# Fitting a nanobody to a DUF2255 family protein

The surface this nanobody covers is a helix and a neighbouring loop on its target, a DUF2255 family protein from the Terrabacteria group.

Target sequence: MAAPFPPSLLRRLSRAYSIKIETRDRADAPWHRTTVWVAVDQATGAVYVRSVRGPRGNWYRRLLANPQGSVAVSDERVGVKAVPATADEITLVSDLFQRKYANDQHMLAIQRPEVVPATFQLVPAEV

Starting nanobody: QVQLVESGGGLVQPGGSLRLSCAASGFTFSDYGFNWYRQVPGQGLEWVTSISYKGLTVYADSVKGRFTVSRDNPKSTVSLQMNSLKPEDTGVYYCMAAGVFITGDYHWGQGTQVTVSS

The predicted pose of the binder on its target:
């Protein structure tokens, strides 16, 4: 069972407009850093990300192949494991993004039917 | 109460055909687009096809030419005709209704199993 994220990190993730997700093809490959939206479910502390490019997004494809990654927010870098979202979580994340990013130009794109499956829960993990 | 019920799944040999149905109730059917997703246990959902509220269709590359989605507004049903089935089409198929006027207004069915095996 994965441990939860610390409360102070959850607050930073909730408040941040975006974060950096760091992904790589394999353990010995170079890291790639991508700015992404992030949502936190306040009821559970679960952390979610979604690719606006859907399944074709490079960072999404990397995490499918190698689910070990990290996130950077402010001065903090934390190891994570990416877990594909369930149908219920896809709906939840669309609602969370609607609340957090209501006026952003990318809102319609990130809610498209072909895009929404490209959603992960991030759980704490060692990098 | 909103309800989507998928049916028509089953076991079929490679090269065979199945027709899935999604029966909708509890909302104004014509105000919704519909989507089919599929899932293999232990993997994420994969988008298969969409049909807009006006009837425009879009297909994932992996199913183009083999699958046809359609809707019957008077009967409040969406259908997925699946031809030339392959083992990689195996999975649980979910119907999802997406509201045209409210972003994130999604309703999911419980799924129907499709198994393509020799």
């Amino acid at each position: 069972m994965a441990a939860p994220f610390p409360p102070s990190l959850l607050r930073r993730l909730s408040r941040a407009y975006s974060i950096k997700i760091e992904t790589r093809d394999r353990a010995d490959a170079p890291w790639h850093r991508t700015t992404v939206w992030v949502a936190v479910d306040q009821a559970t502390g679960a952390v979610y990300v979604r690719s606006v490019r859907g399944p074709r997004g490079n960072w999404y494809r990397r995490l499918l192949a190698n689910p070990q990654g990290s996130v950077a927010v402010s001065d903090e870098r934390v190891g994570v494991k990416a877990v594909p979202a369930t149908a219920d979580e896809i709906t939840l994340v669309s609602d969370l993004f609607q609340r957090k990013y209501a006026n952003d130009q990318h809102m319609l794109a990130i809610q498209r039917p072909e895009v929404v499956p490209a959603t992960f829960q991030l759980v704490p993990a060692e990098v | 109460q909103v309800q989507l019920v998928e049916s028509g799944g089953g076991l079929v040999q490679p090269g065979g055909s199945l027709r899935l149905s999604c029966a909708a109730s509890g909302f104004t059917f014509s105000d919704y687009g519909f989507n089919w997703y599929r899932q293999v246990p232990g993997q994420g959902l994969e988008w298969v096809t969409s049909i807009s509220y006006k009837g425009l269709t879009v297909y994932a590359d992996s199913v183009k030419g083999r699958f046809t989605v359609s809707r019957d507004n008077p009967k409040s049903t969406v259908s997925l005709q699946m031809n030339s089935l392959k083992p990689e089409d195996t999975g649980v198929y979910y119907c999802m209704a997406a509201g045209v006027f409210i972003t994130g207004d999604y309703h999911w069915g419980q799924g129907t199993q499709v198994t393509v095996s020799s």

Numbering runs sequentially along each chain, not by an antibody scheme. On the helix, binder framework residues Leu45 and Trp108 meet target Ala87. On the loop, binder Asn35, Tyr37 and Trp47 gather around target Pro113. The binder's third hypervariable loop, CDR3, reaches target Gln111 through Thr103 and Tyr106.

All structures and outcomes here are computed, and none is confirmed by experiment. Each variant edits the best nanobody so far, called the working design, and is compared with it.

## 1. Thr103Phe

Q: The Thr103Phe variant and the working design bind about equally. True or false?

A: False; the variant is predicted to bind worse. Binder Thr103 rests against target Gln111, whereas the phenylalanine variant has no reliable placement. A rigid aromatic ring may be too bulky here.

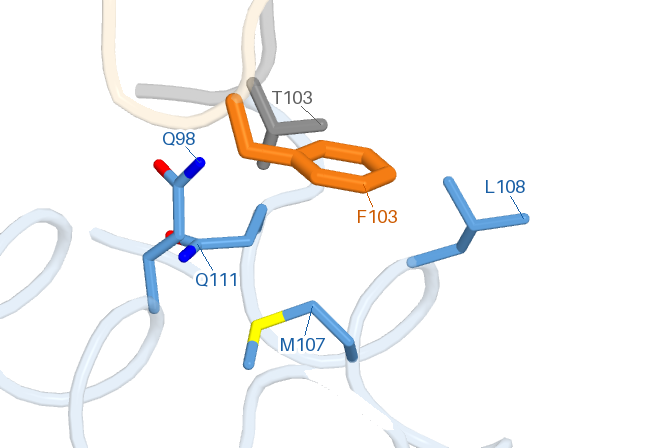
Thr103Phe, with the old side chain gray, the new one orange, and target Gln98, Met107, Leu108 and Gln111 blue. These views use one predicted model apiece and draw its polar contacts as dashes; the discussion ignores those that don't recur across predictions.

## 2. Ser50Thr and Gly104Asn

Q: Are Ser50Thr and Gly104Asn together likely to strengthen binding?

A: No, they are predicted to weaken it. Binder Ser50, in CDR2, grazes target Pro113, and Gly104, in CDR3, grazes target Ser94. Both edits add bulk, but the new contacts are uncertain and neither edit can be blamed alone.

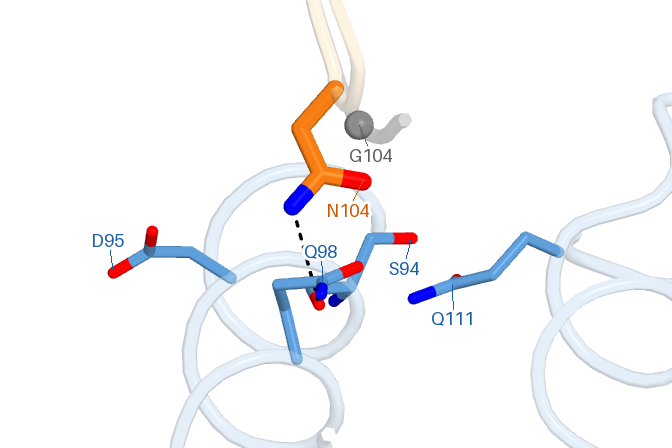
Gly104Asn beside target Ser94, Asp95, Gln98 and Gln111.

## 3. Ser50Asn

Q: Is Ser50Asn harmful or helpful?

A: Very harmful, by the prediction. The serine only brushes target Pro113, yet its replacement leaves no dependable binding arrangement. Perhaps the larger amide crowds the binder residues around that proline.

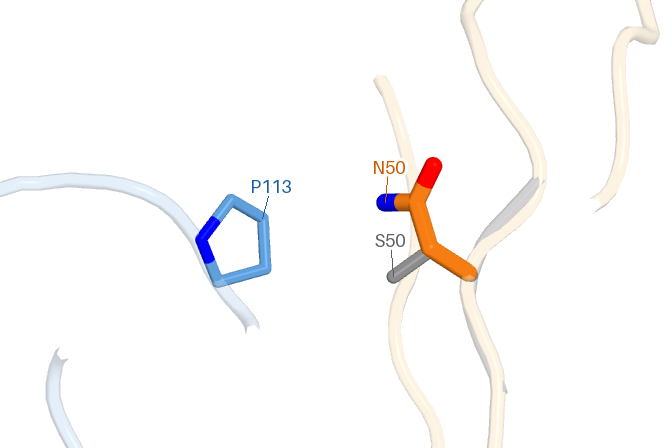
Ser50Asn overlaid on the working design's pose, near target Pro113.

## 4. Val58Ala and Tyr106Ser

Q: Is it worth making Val58Ala and Tyr106Ser?

A: Probably not; binding is predicted to fall sharply. Binder Val58, in CDR2, has no lasting target contact. Binder Tyr106 lies against target Thr91, Ser94 and Val116 and hydrogen-bonds to the backbone of Gln111. The variant cannot be placed reliably, plausibly because the ring is gone, though this pair does not separate the edits.

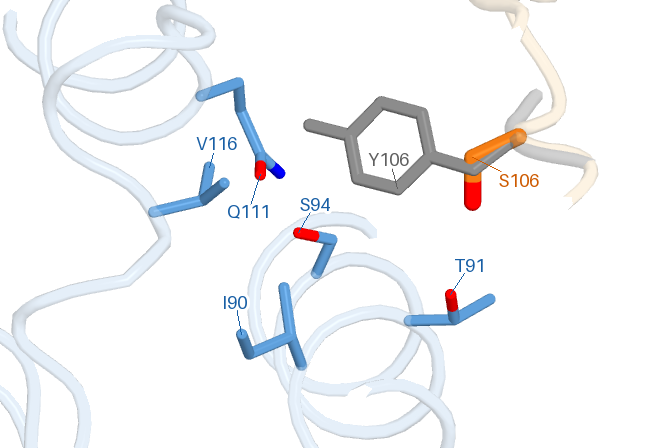
Tyr106Ser overlaid on the earlier pose, near target Thr91, Ser94, Gln111 and Val116.

## 5. Asn35Val and Tyr106Thr

Q: How does the variant with Asn35Val and Tyr106Thr stack up against the working design?

A: Far behind it in predicted binding. Binder Asn35, in CDR1, touches target Pro113, while binder Tyr106 spans helix and loop. Valine removes a polar amide and threonine lacks tyrosine's reach, so either could account for the unsettled complex.

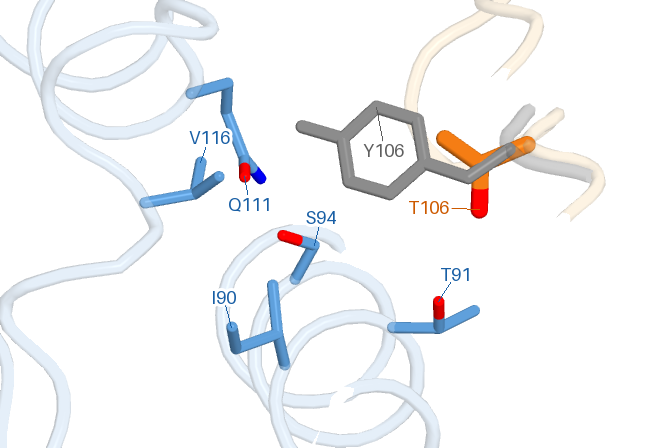
Tyr106Thr overlaid on the earlier pose, near target Thr91, Ser94 and Val116.

## 6. Tyr106His

Q: Is the Tyr106His variant a tighter or a looser binder than the working design?

A: Much looser, as modelled, with no well-defined placement. This edit isolates binder position 106. Histidine is aromatic and can hydrogen-bond, but it is probably too short to cover target Thr91 and Ser94 while reaching Gln111.

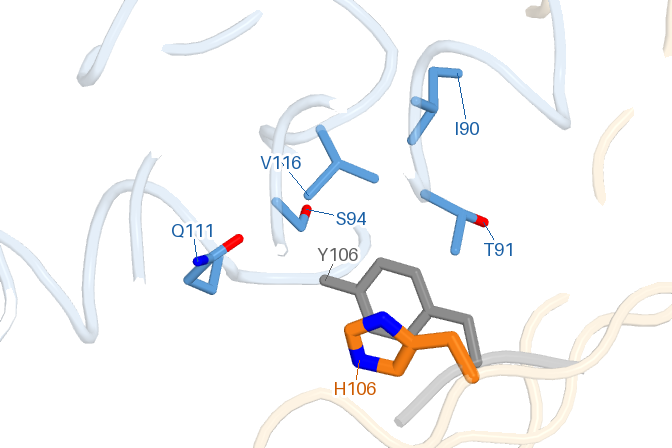
Tyr106His overlaid on the earlier pose, near target Thr91, Ser94 and Gln111.

## 7. Gly104Arg

Q: Gly104Arg leaves binding about the same. True or false?

A: False; computed binding is weaker. Binder Gly104 just skims target Ser94. Arginine might seem a partner for nearby target Asp95, but no trustworthy arrangement emerges. A long side chain may not fit so close to the helix.

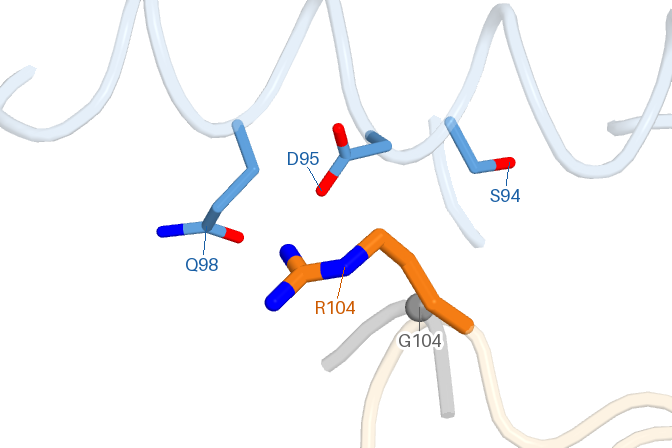
Gly104Arg beside target Ser94, Asp95 and Gln98.

## 8. Lys54Arg and Thr103Ile

Q: Are Lys54Arg and Thr103Ile likely to strengthen binding?

A: Yes, a gain is predicted. Binder position 54, in CDR2, makes no persistent target contact before or after. Binder Ile103 keeps threonine's contact with target Gln111 and adds Leu108. Trading a hydroxyl for more hydrocarbon suits a leucine neighbour and may explain the gain, although neither edit is tested alone. Both enter the working design.

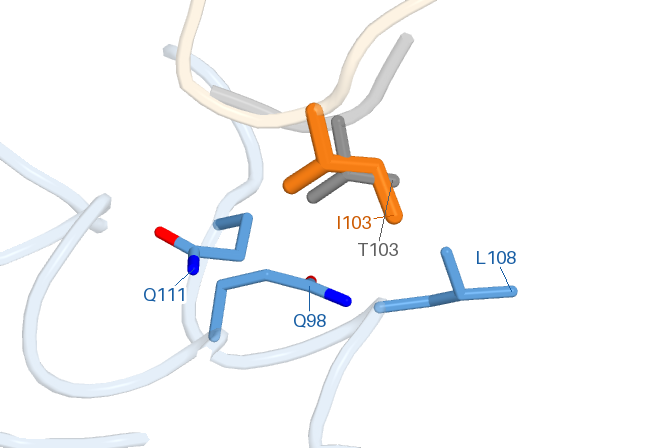
Thr103Ile beside target Gln98, Leu108 and Gln111.

## 9. Tyr106Val

Q: Does Tyr106Val harm or help?

A: It harms predicted binding greatly. Binder Tyr106 now lies against target Thr91 and Ser94, with hydrogen bonds to Ser94 and the Gln111 backbone. Valine's short side chain can form neither bond, which may be why the variant finds no clear seat.

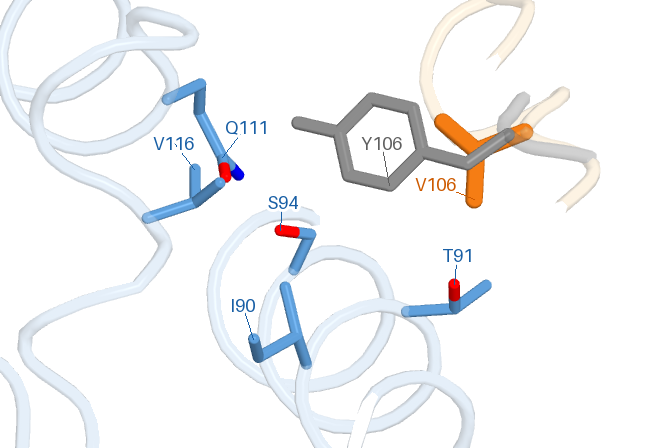
Tyr106Val overlaid on the earlier pose, near target Thr91, Ser94 and Gln111.

## 10. Val58Ala

Q: Is Val58Ala worth making on its own?

A: Probably, yes. A large gain in binding is predicted, and the edit is kept. Neither valine nor alanine steadily touches the target, so direct contacts do not explain the result. Elsewhere, binder Ile103 picks up target Gln98, possibly through a small shift in fit. In hindsight, Tyr106Ser looks the likelier cause of the loss in variant 4.

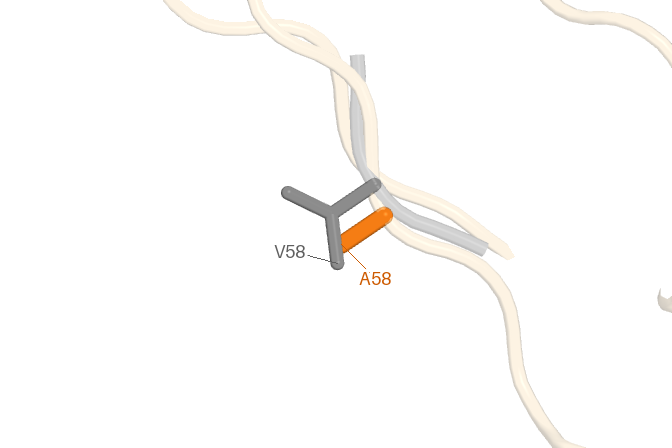
Val58Ala, with no target residue close enough to draw.

## 11. Tyr106Ile

Q: How does the Tyr106Ile variant compare with the working design?

A: It falls far behind in modelled binding. The tyrosine contacts target Thr91, Ser94 and Val116 and hydrogen-bonds to Ser94 and the Gln111 backbone. Isoleucine yields no credible arrangement, suggesting that hydrophobicity alone cannot replace a flat ring and its hydroxyl.

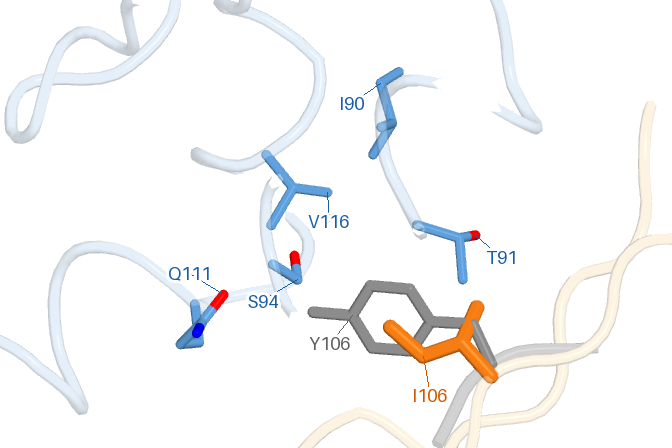
Tyr106Ile beside target Thr91, Ser94, Gln111 and Val116.

## 12. Ile103Arg

Q: Does Ile103Arg make a tighter or a looser binder?

A: A much looser one is expected. Binder Ile103 nestles among target Gln98, Leu108 and Gln111, while arginine's contacts are unresolved. Its length and charge probably suit this partly nonpolar patch poorly.

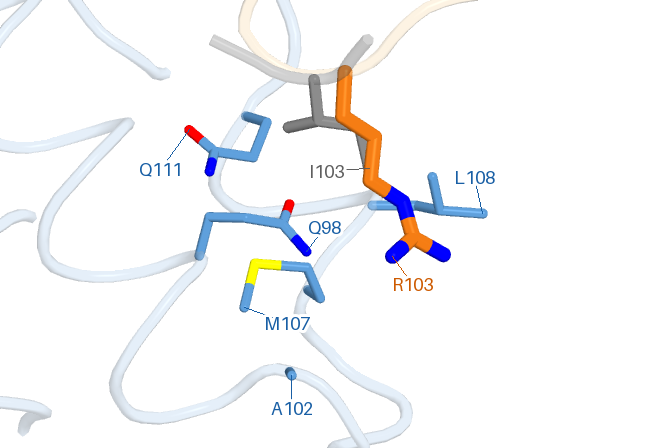
Ile103Arg beside target Gln98, Ala102, Met107, Leu108 and Gln111.

## 13. Ser50Tyr and Tyr106Val

Q: With Ser50Tyr and Tyr106Val, binding stays about equal. True or false?

A: False; it is predicted to be far worse, and the placement is uncertain. The pair puts a large ring where serine grazes target Pro113 and removes the ring lying on the target helix. Tyr106Val is already damaging alone, so little can be concluded about Ser50Tyr.

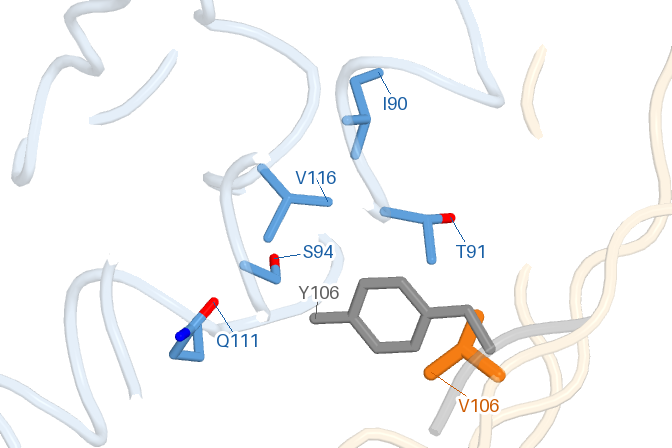
Tyr106Val overlaid on the earlier pose, near target Ile90, Thr91 and Ser94.

## 14. Ile103Leu

Q: Is Ile103Leu likely to strengthen binding?

A: No, it is predicted to be about neutral. Leucine keeps isoleucine's contacts with target Gln98, Leu108 and Gln111 and adds Met107. The patch seems to accept either aliphatic shape, and an extra contact need not bring a gain. The working design keeps Ile103.

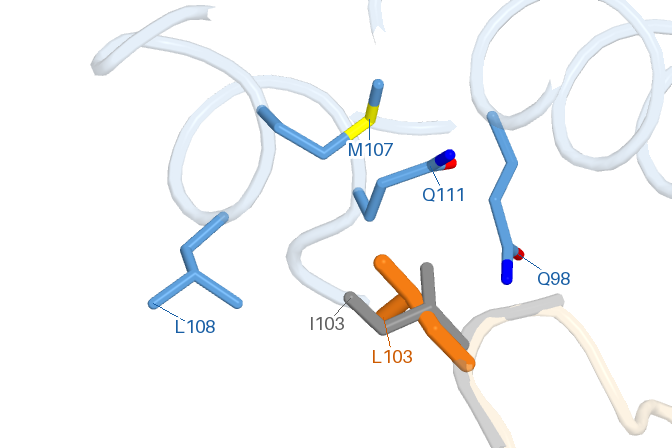
Ile103Leu beside target Gln98, Met107, Leu108 and Gln111.

## 15. Tyr106Pro

Q: Is Tyr106Pro harmful or helpful?

A: Severely harmful, as computed, leaving no convincing complex. Proline cannot reproduce tyrosine's hydrogen bonds to target Ser94 and Gln111, and its constrained backbone may also distort CDR3.

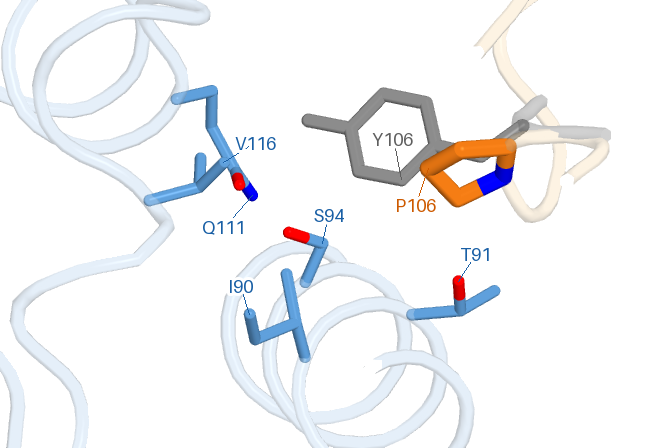
Tyr106Pro overlaid on the earlier pose, near target Ser94, Gln111 and Val116.

## 16. Gly104Ala

Q: Is Gly104Ala worth making?

A: Probably, yes; binding is predicted to improve, and the edit is carried forward. Where glycine only skims target Thr91 and Ser94, alanine sits against Ser94 and Asp95. Its methyl group plausibly fills a small gap and may stiffen the loop. The gain comes even though binder Ile103 loses target Leu108 and binder Tyr106 loses its hydrogen bond to the target Gln111 backbone.

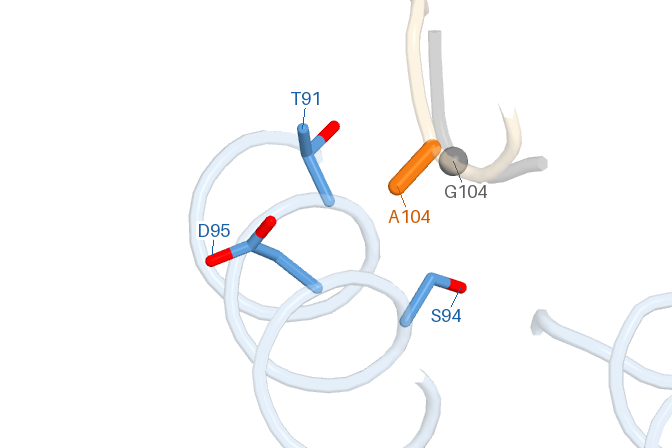
Gly104Ala beside target Thr91, Ser94 and Asp95.

## 17. Ala104Leu and Tyr106Val

Q: Where does the variant with Ala104Leu and Tyr106Val stand against the working design?

A: Far behind in predicted binding, with its contacts undetermined. Leucine may overfill alanine's space beside target Ser94 and Asp95, but losing the tyrosine from target Thr91 and Ser94 could explain the whole drop.

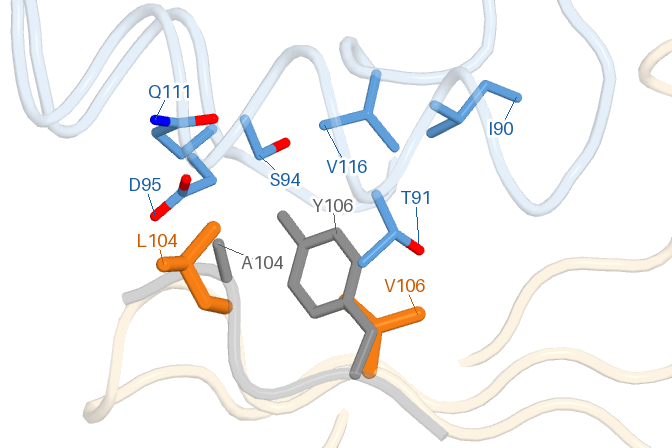
Ala104Leu and Tyr106Val beside target Thr91, Ser94, Asp95 and Gln111.

## 18. Tyr106His

Q: Relative to the present working design, is the Tyr106His variant tighter or looser?

A: Far looser, the prediction says again, and no stable placement appears. Binder Tyr106 now rests on target Thr91 and Ser94 and hydrogen-bonds to Ser94. With the bond to target Gln111 already absent, tyrosine's value seems to extend to its fit on the helix.

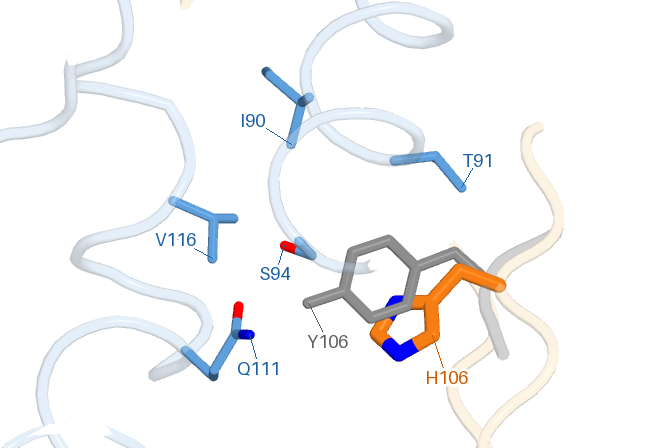
Tyr106His overlaid on the earlier pose, near target Ile90, Thr91 and Ser94.

## What this target wants from a binder

The best design carries Lys54Arg, Val58Ala, Thr103Ile and Gly104Ala. It is predicted to bind far better than the starting nanobody, with a confidently modelled interface.

Final nanobody: QVQLVESGGGLVQPGGSLRLSCAASGFTFSDYGFNWYRQVPGQGLEWVTSISYRGLTAYADSVKGRFTVSRDNPKSTVSLQMNSLKPEDTGVYYCMAAGVFIIADYHWGQGTQVTVSS

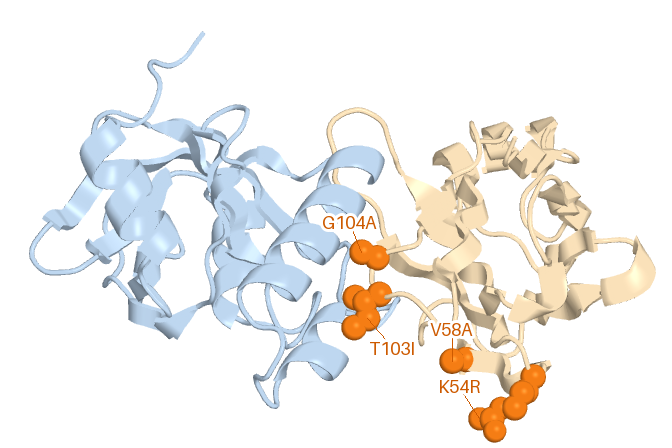
The final complex, with the target pale blue, the binder pale orange and side chains that differ from the start as orange spheres.

Unchanged residues carry much of the modelled interface. Binder Asn35, Tyr37 and Trp47 surround target Pro113, with Tyr37 hydrogen-bonding to its backbone. Binder Leu45 and Trp108 cover target Ala87, and Trp108 hydrogen-bonds to target Thr91. Binder Asp61 forms a salt bridge with target Arg56. None of these is edited alone, so their preferences remain open.

In the binder's CDR3, the predictions favor tyrosine at 106, lying on target Thr91 and Ser94; every variant that replaces it fares far worse. They favor a medium aliphatic side chain at 103, isoleucine or leucine, against target Gln98 and Gln111, and a small alanine at 104, against target Ser94 and Asp95. In CDR2, they favor keeping serine at 50 and using alanine rather than valine at 58, while the contribution of Arg54 is unknown.

The binder edits to avoid, on these predictions, are phenylalanine or arginine at 103, arginine and possibly other large residues at 104, asparagine at 50 and, above all, a smaller side chain in place of Tyr106.